Client: What are we starting from, and how does it sit?

Consultant: The target is a hemerythrin domain-containing protein from Actinomycetota, and the binder is an 86-residue minibinder. All structures and outcomes here are computed, not measured.

Target: MDGLDLLIADHNRFRGIFTRFQEAKDNEDVDEMGELADKLAFELKVHTDLEEKIFYPAVRKLDEEIAEVVDEGLQEHHVGDVLVEEASTLQPGEDEWVAKITVLIESVEHHIDEEEEELFPQVRTKSDAETRAEWGARMEAMKAEQGAPKPADAEKLSLDELKQLASEQQIANRSKMSREDLAAAVDAR

Starting binder: MSAREELRAFRRFVESIIRAVRSSSSSYSYAEVMKALFAGYRRFASRVPDDKEGRRARRQAYRALLYAIVYLTRYFRARREERKRQ

Predicted complex (target, then binder):
């Protein structure tokens, strides 16, 4: 799997969690809010570890501009870590807990959008497909060691289920995508 | 009007929020402060053009926002812990 596609799949999974968290908040479903926040915290840590240990060290060598964006990403990872730690000292549903998870979601959403808009295009231009596949294989192996869900189960979903997930995950151009493209883009986990 | 002028105004806004919270710590909730910071960033971002200079300014403004988020998050935790001792 291309390493950039693996990271984008995680980003789409986070967008799905963001959507579901807002729905749980609107419904005052505190248990679901807590479950989603725990899921986000665990999967975000796995994701940022992949970037810090494999992806960022590899791509920062490609260009000074890429290295600058990587350094900003590391700062954004630190902010996420602070917010997760602070939220862990609170009970789900408390006003301050909700505020801290909301700030976490806002910052992660900005971070993943910036990576897809500013970092990944430059990395794609300055790397070849074989190198990105090697990064993907290493990150996939590390992800499996840490027990994170695999994206493979999307192949078992109906077209209608794929369209619903794509809408929740905010996948661009989803109305024009084939079933195979939808299954590759969504994260069914 | 320029991206640089808008950036300076946003930095002053962030500083003013931090000063307000520090000078009257019981007057503001964490949620209110964070909502104001993000709203201010969105206003800033809407005023700078989507060109190279504007994108650079948005990046620098977001860095200032991240600093404020970390600082104020820790500030409100310290306030919460002090209240528990009283």
């Amino acid at each position: 799997m291309d390493g950039l596609d693996l990271l984008i799949a995680d980003h789409n999974r986070f967008r799905g969690i963001f959507t579901r968290f807002q729905e749980a908040k609107d419904n005052e479903d505190v248990d679901e809010m807590g479950e989603l926040a725990d899921k986000l915290a665990f999967e975000l840590k796995v994701h940022t570890d992949l970037e810090e240990k494999i992806f960022y060290p590899a791509v920062r060598k490609l260009d000074e501009e890429i290295a600058e964006v990587v350094d900003e990403g590391l700062q954004e990872h630190h902010v996420g870590d602070v917010l997760v730690e602070e939220a862990s000292t609170l009970q789900p549903g408390e006003d301050e807990w909700v505020a801290k998870i909301t700030v976490l979601i806002e910052s992660v959403e900005h971070h993943i959008d910036e990576e897809e808009e500013e970092l990944f295009p430059q990395v794609r231009t300055k790397s070849d497909a074989e190198t990105r596949a090697e990064w993907g294989a290493r990150m996939e192996a590390m992800k499996a060691e840490q027990g994170a869900p695999k994206p493979a189960d999307a192949e078992k979903l109906s077209l209608d289920e794929l369209k619903q997930l794509a809408s929740e995950q905010q996948i661009a151009n989803r109305s024009k995508m084939s079933r195979e493209d939808l299954a590759a883009a969504v994260d069914a986990r | 009007m320029s991206a640089r002028e808008e950036l300076r105004a946003f930095r002053r806004f962030v500083e003013s929020i931090i000063r307000a919270v520090r000078s009257s710590s019981s007057s503001y909730s964490y949620a209110e402060v964070m909502k104001a910071l993000f709203a201010g960033y969105r206003r800033f971002a809407s005023r700078v053009p989507d060109d190279k200079e504007g994108r650079r300014a948005r990046r620098q403004a977001y860095r200032a926002l991240l600093y404020a988020i970390v600082y104020l998050t820790r500030y409100f935790r310290a306030r919460r812990e002090e209240r528990k001792r009283q």

The binder lays helices 2 and 3 across a glutamate-rich, mostly helical surface. Its Y30, M34, F38, L66, I69 and V70 cover a patch including target V79, L83, A99 and V103, while its arginines pair with surrounding glutamates.

Client: The first candidate edits the binder with Y30->H/R59->E/R74->Y. What do those residues touch?

Consultant: Y30 rests on target E96, A99 and K100, R59 pairs with E118, and R74 grazes H78, V82 and E86. The edits are predicted to destabilize the complex severely. No reliable pose emerges, perhaps because E59 faces like charges.

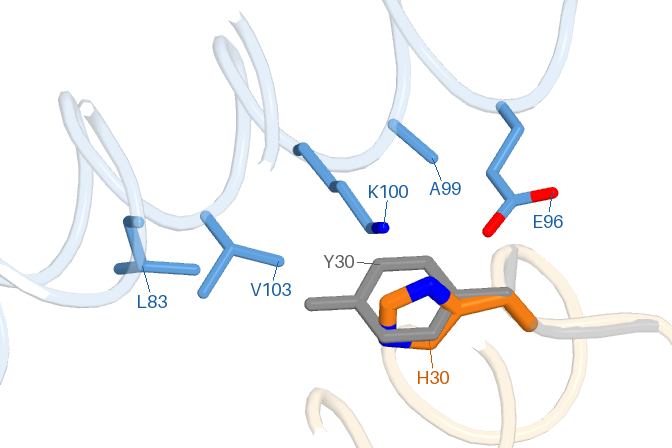
Y30->H overlaid on the earlier pose near E96, A99 and K100, with the old side chain gray, the new orange and target residues blue. Each close-up shows one of several predicted models, with close polar atoms joined by dashes; only those that persist from model to model count as bonds in the text.

Client: And F38->H/R42->E/R63->H/I69->F?

Consultant: F38 and I69 share target V103, while R42 and R63 form salt bridges with E106 and E72. Heavy destabilization is predicted, with no dependable pose. Removing positive charge and adding negative probably suits this acidic surface poorly.

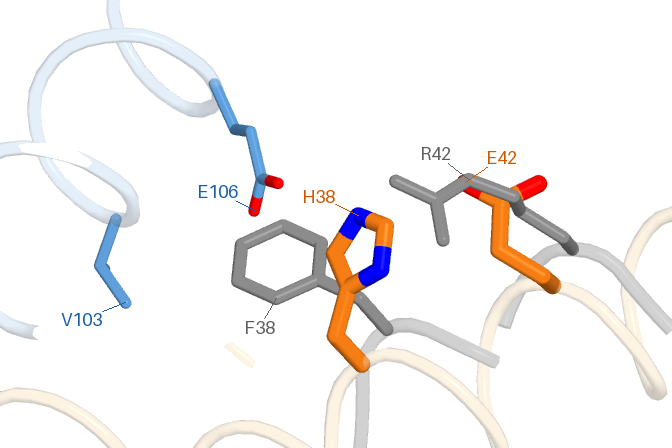
F38->H/R42->E beside target V103 and E106.

Client: What about F38->I/R47->L/Y62->R?

Consultant: F38 lies against target V103 and E106, R47 has no lasting contact, and Y62 meets E76 and H110. This candidate is predicted to stabilize the complex and becomes the working design. I38 keeps E106, while R62 touches E72, forms a salt bridge with E76 and hydrogen-bonds to H110. Binder R63 gains a backbone hydrogen bond with Q75. A positive charge among glutamates plausibly helps, though no edit is isolated.

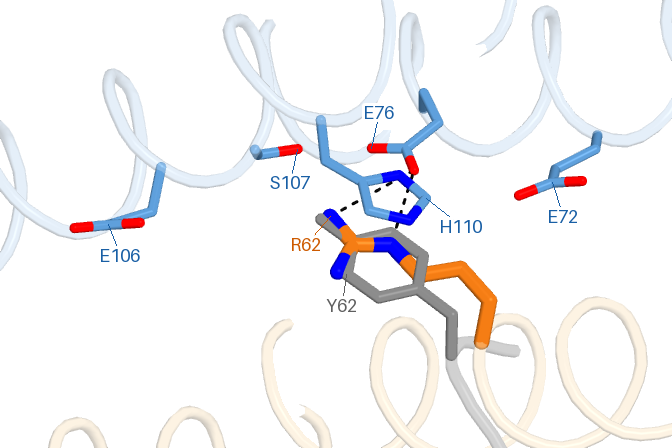
Y62->R among target E72, E76 and H110.

Client: From there, M34->I/R55->Q/F76->L/R77->H?

Consultant: M34 contacts target V103, R77 pairs with E86, and R55 and F76 only brush E118 and E96. The complex is predicted to be greatly destabilized. Without a trustworthy pose, the cause stays unclear.

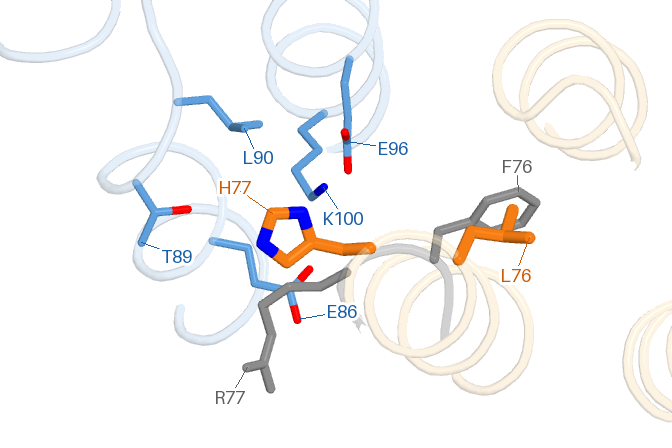
R77->H/F76->L near target E86, L90 and E96.

Client: How does M34->Q/Y41->F/R42->N/R74->Q fare?

Consultant: Besides M34's contact with V103, Y41 hydrogen-bonds to target H110; both arginines touch only lightly. The prediction is strong destabilization, with no settled pose. Glutamine may suit the greasy valine poorly, and phenylalanine lacks tyrosine's hydrogen-bonding hydroxyl.

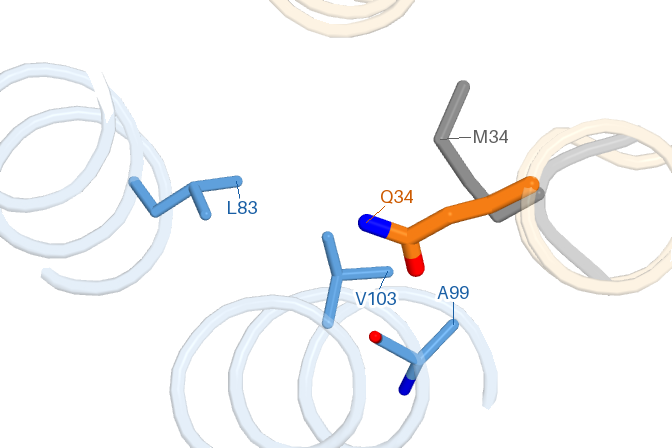
M34->Q overlaid on the earlier pose near target L83, A99 and V103.

Client: And Y41->F/R62->Q/L66->V/R77->E?

Consultant: Y41 and R62 engage target H110, R62 and R77 pair with E76 and E86, and L66 sits against Q75, E76 and V79. These edits are predicted to destabilize the complex sharply, leaving its arrangement uncertain. Lost charge pairing and a shorter side chain at 66 may both contribute.

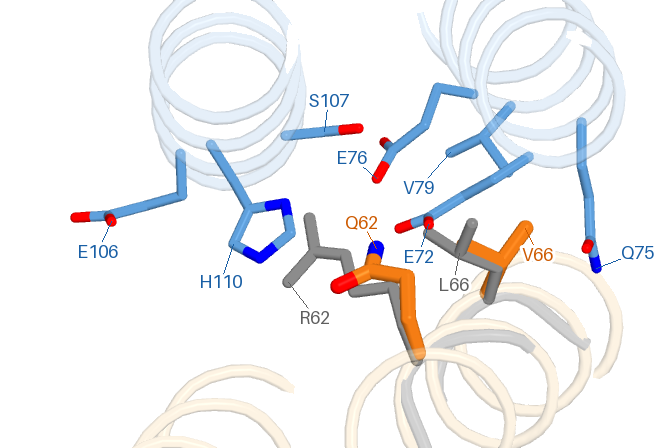
R62->Q/L66->V overlaid on the earlier pose near target E76, V79 and H110.

Client: What of L47->R/R62->Y/R63->L?

Consultant: L47 makes no regular contact, R62 holds target E76 and H110, and R63 has its backbone bond with Q75. Marked destabilization is predicted. Y62 and L63 still pack against the target, but the E76 salt bridge and the hydrogen bonds to H110 and Q75 disappear, suggesting that packing cannot replace these polar links.

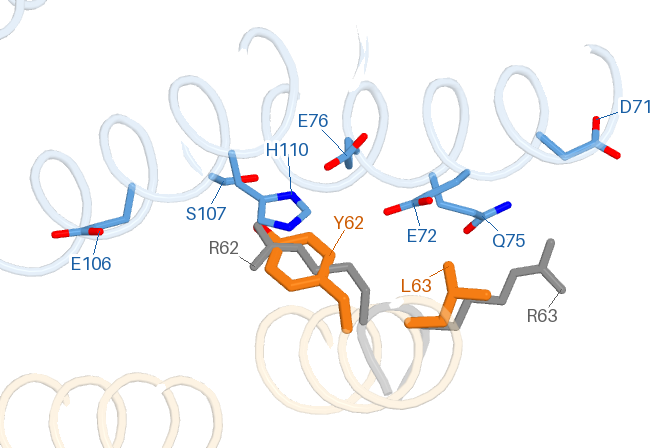
R62->Y/R63->L near target E72, Q75, E76 and H110.

Client: Next, A31->D/V70->I/R80->I?

Consultant: A31 skims target A99, V70 contacts V79 and V82, and R80 lies on L90 while pairing with E94 and E96. This set is predicted to destabilize the complex. D31 packs against A99, I70 keeps only V79, and I80 hardly reaches E96. The lost salt bridges are a likely cost.

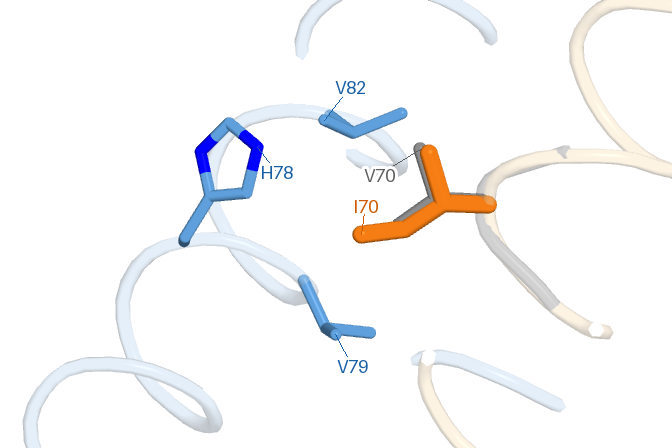
V70->I beside target H78, V79 and V82.

Client: And L66->M/R77->N/R80->M?

Consultant: L66 spans target Q75, E76 and V79, and the arginines pair with E86, E94 and E96. A large destabilization is predicted. M66 loses Q75, N77 hydrogen-bonds to E86, and M80 merely rests on E96. Again, an uncharged residue 80 may serve its acidic neighbors poorly.

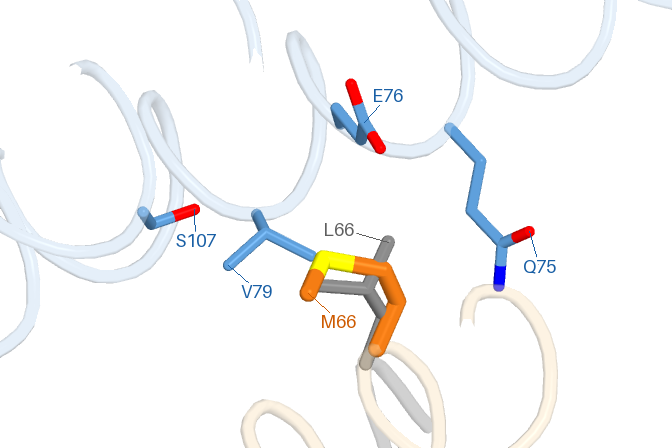
L66->M beside target Q75, E76 and V79.

Client: How about Y30->F/A31->G/R62->Y/A78->R?

Consultant: Y30 covers target E96, A99 and K100, A31 grazes A99, R62 holds E76 and H110, and A78 has no stable contact. The candidate is predicted to destabilize the complex substantially. F30 loses E96, Y62 trades the E76 salt bridge for a hydrogen bond, and the H110 hydrogen bonds vanish. Binder R80 also nears target K100, so repulsion may add to the losses.

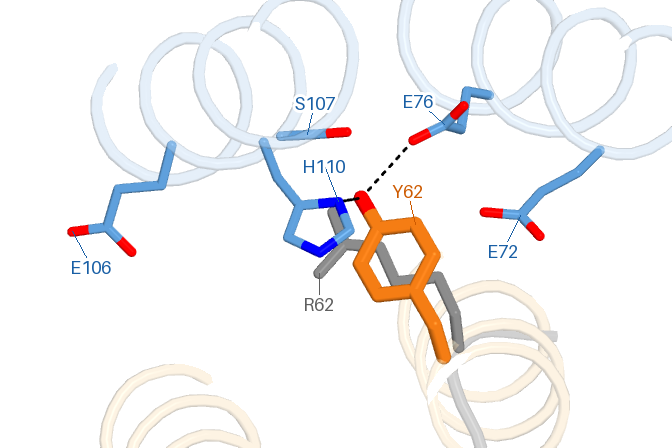
R62->Y among target E72, E76 and H110.

Client: What happens with Y30->L/R63->I/T73->I?

Consultant: Y30 sits over target E96, A99 and K100, R63 bonds with Q75, and T73 meets E86. The complex is predicted to be strongly destabilized. I63 packs against E72 and Q75, and I73 keeps E86, but L30 scarcely touches E96. Binder R62 gains E114 while R80 loses E94. Leucine probably cannot cover what the aromatic ring does.

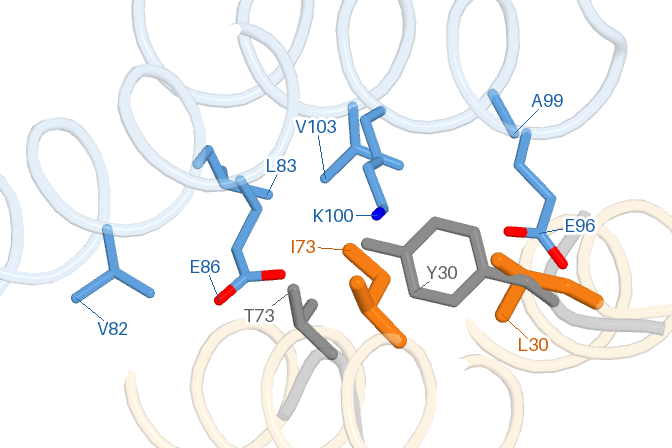
Y30->L/T73->I near target E86, E96, A99 and K100.

Client: And Y30->V/R62->E/R74->D/R80->H?

Consultant: R74 is peripheral, but Y30 covers the target's A99 patch, and R62 and R80 pair with E76, E94 and E96. Severe destabilization is predicted, with no credible pose. E62 would likely repel the surrounding glutamates.

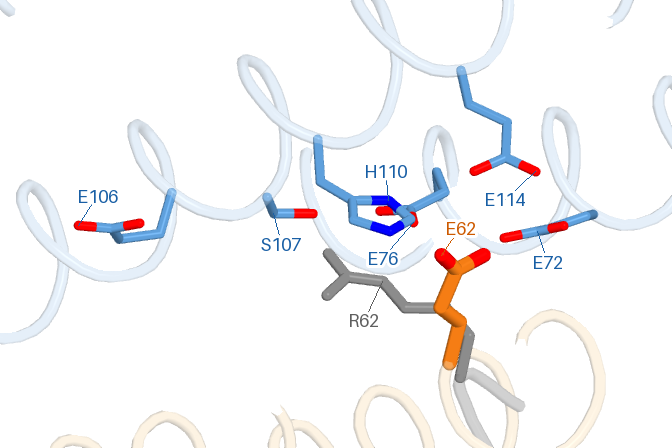
R62->E overlaid on the earlier pose among target E72, E76 and E106.

Client: What about Y30->F/Y41->H/R59->H/R63->Y?

Consultant: In order, the old residues engage the target's A99 patch, H110, E118 and Q75. Their replacement is predicted to destabilize the complex greatly. No pose is reliable, though several polar contacts are plausibly disturbed together.

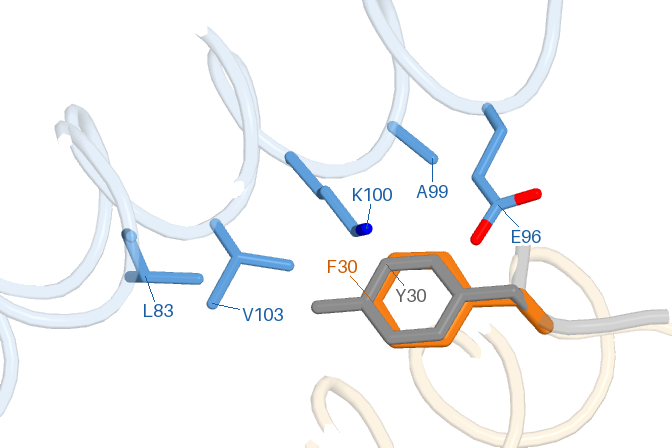
Y30->F overlaid on the earlier pose near target E96, A99 and K100.

Client: And R59->K/R62->L/F76->Q/R80->K?

Consultant: The arginines pair with target E118, E76, E94 and E96, which F76 also brushes. The prediction is major destabilization, without a clear pose. The lysines preserve charge, but L62 does not, so lysine itself cannot be judged.

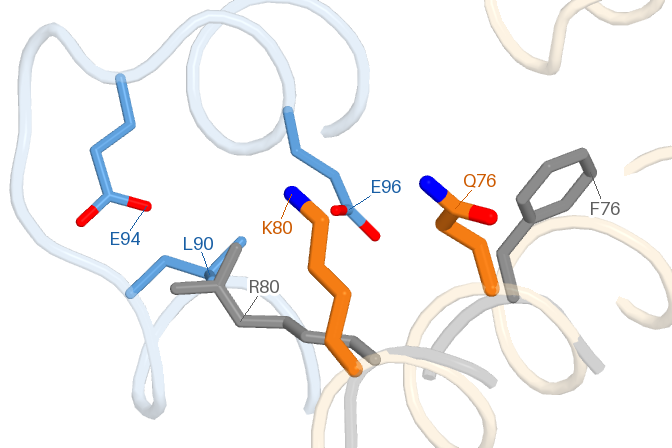
R80->K/F76->Q overlaid on the earlier pose near target L90, E94 and E96.

Client: How does A31->V/L66->I/I69->V do?

Consultant: A31 skims target A99, L66 spans Q75, E76 and V79, and I69 meets V103. The edits are predicted to destabilize the complex heavily, and no firm pose results. All remain hydrophobic, so shape may matter, as may the weaker helix preference of beta-branched residues at 31 and 66.

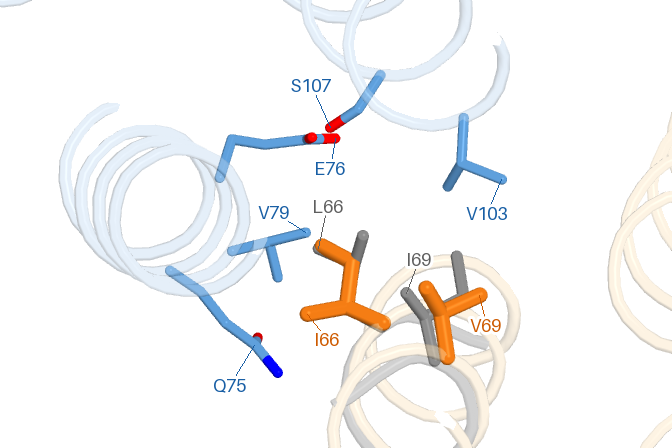
L66->I/I69->V overlaid on the earlier pose near target V79 and V103.

Client: And A31->G/R63->S/Y67->D/R77->A?

Consultant: A31 and Y67 lightly touch target A99 and Q75, R63 has its backbone bond with Q75, and R77 pairs with E86. This combination is predicted to stabilize the complex and becomes the working design. G31 still grazes A99. S63 keeps the backbone bond, and both it and D67 add hydrogen bonds to Q75. Small polar groups seem to suit that glutamine, perhaps offsetting the E86 salt bridge that A77 gives up.

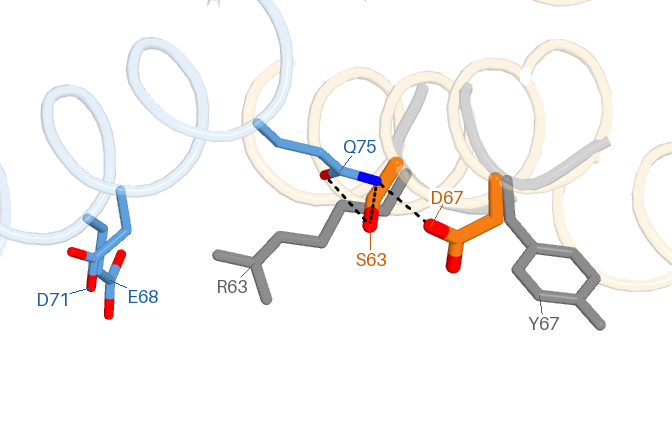
R63->S/Y67->D near target E68, D71 and Q75.

Client: Which design is best overall?

Consultant: That one, carrying A31->G/F38->I/R47->L/Y62->R/R63->S/Y67->D/R77->A. It is predicted to form a more stable complex than the start, with a confidently modelled interface.

Final binder: MSAREELRAFRRFVESIIRAVRSSSSSYSYGEVMKALIAGYRRFASLVPDDKEGRRARRQARSALLDAIVYLTRYFAARREERKRQ

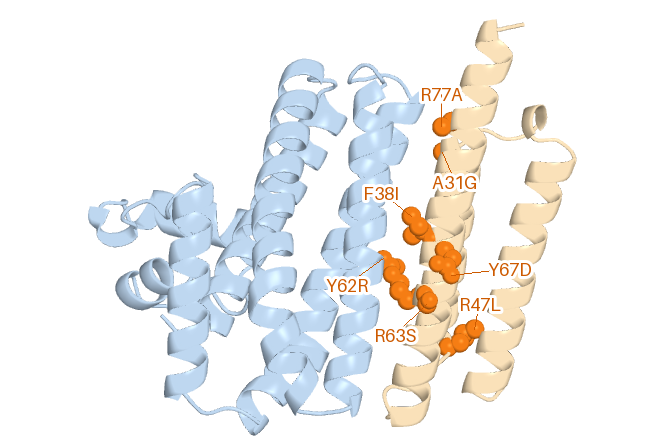
The final complex, with the target pale blue, the binder pale orange and side chains differing from the start as orange spheres.

Client: So what does this target want?

Consultant: The predictions favor a hydrophobic center, with binder M34 and I69 on target V103, L66 and V70 on V79, and Y30 over A99. Around it, they favor arginine at 62, finally pairing with E76 and E106, and at 80, pairing with E94 and E96. Hydrogen bonds complete the interface, from Y41 and R62 to H110 and from small polar residues at 63 and 67 to Q75.

They disfavor acids at binder 59 and 62, uncharged replacements at 62 and 80, greasy residues at 63, and reshaping Y30 or L66. Yet not every salt bridge is needed, as A77 suggests, and an acid can fit beside a neutral partner, as D67 does. Because the edits come in groups, each preference remains an inference.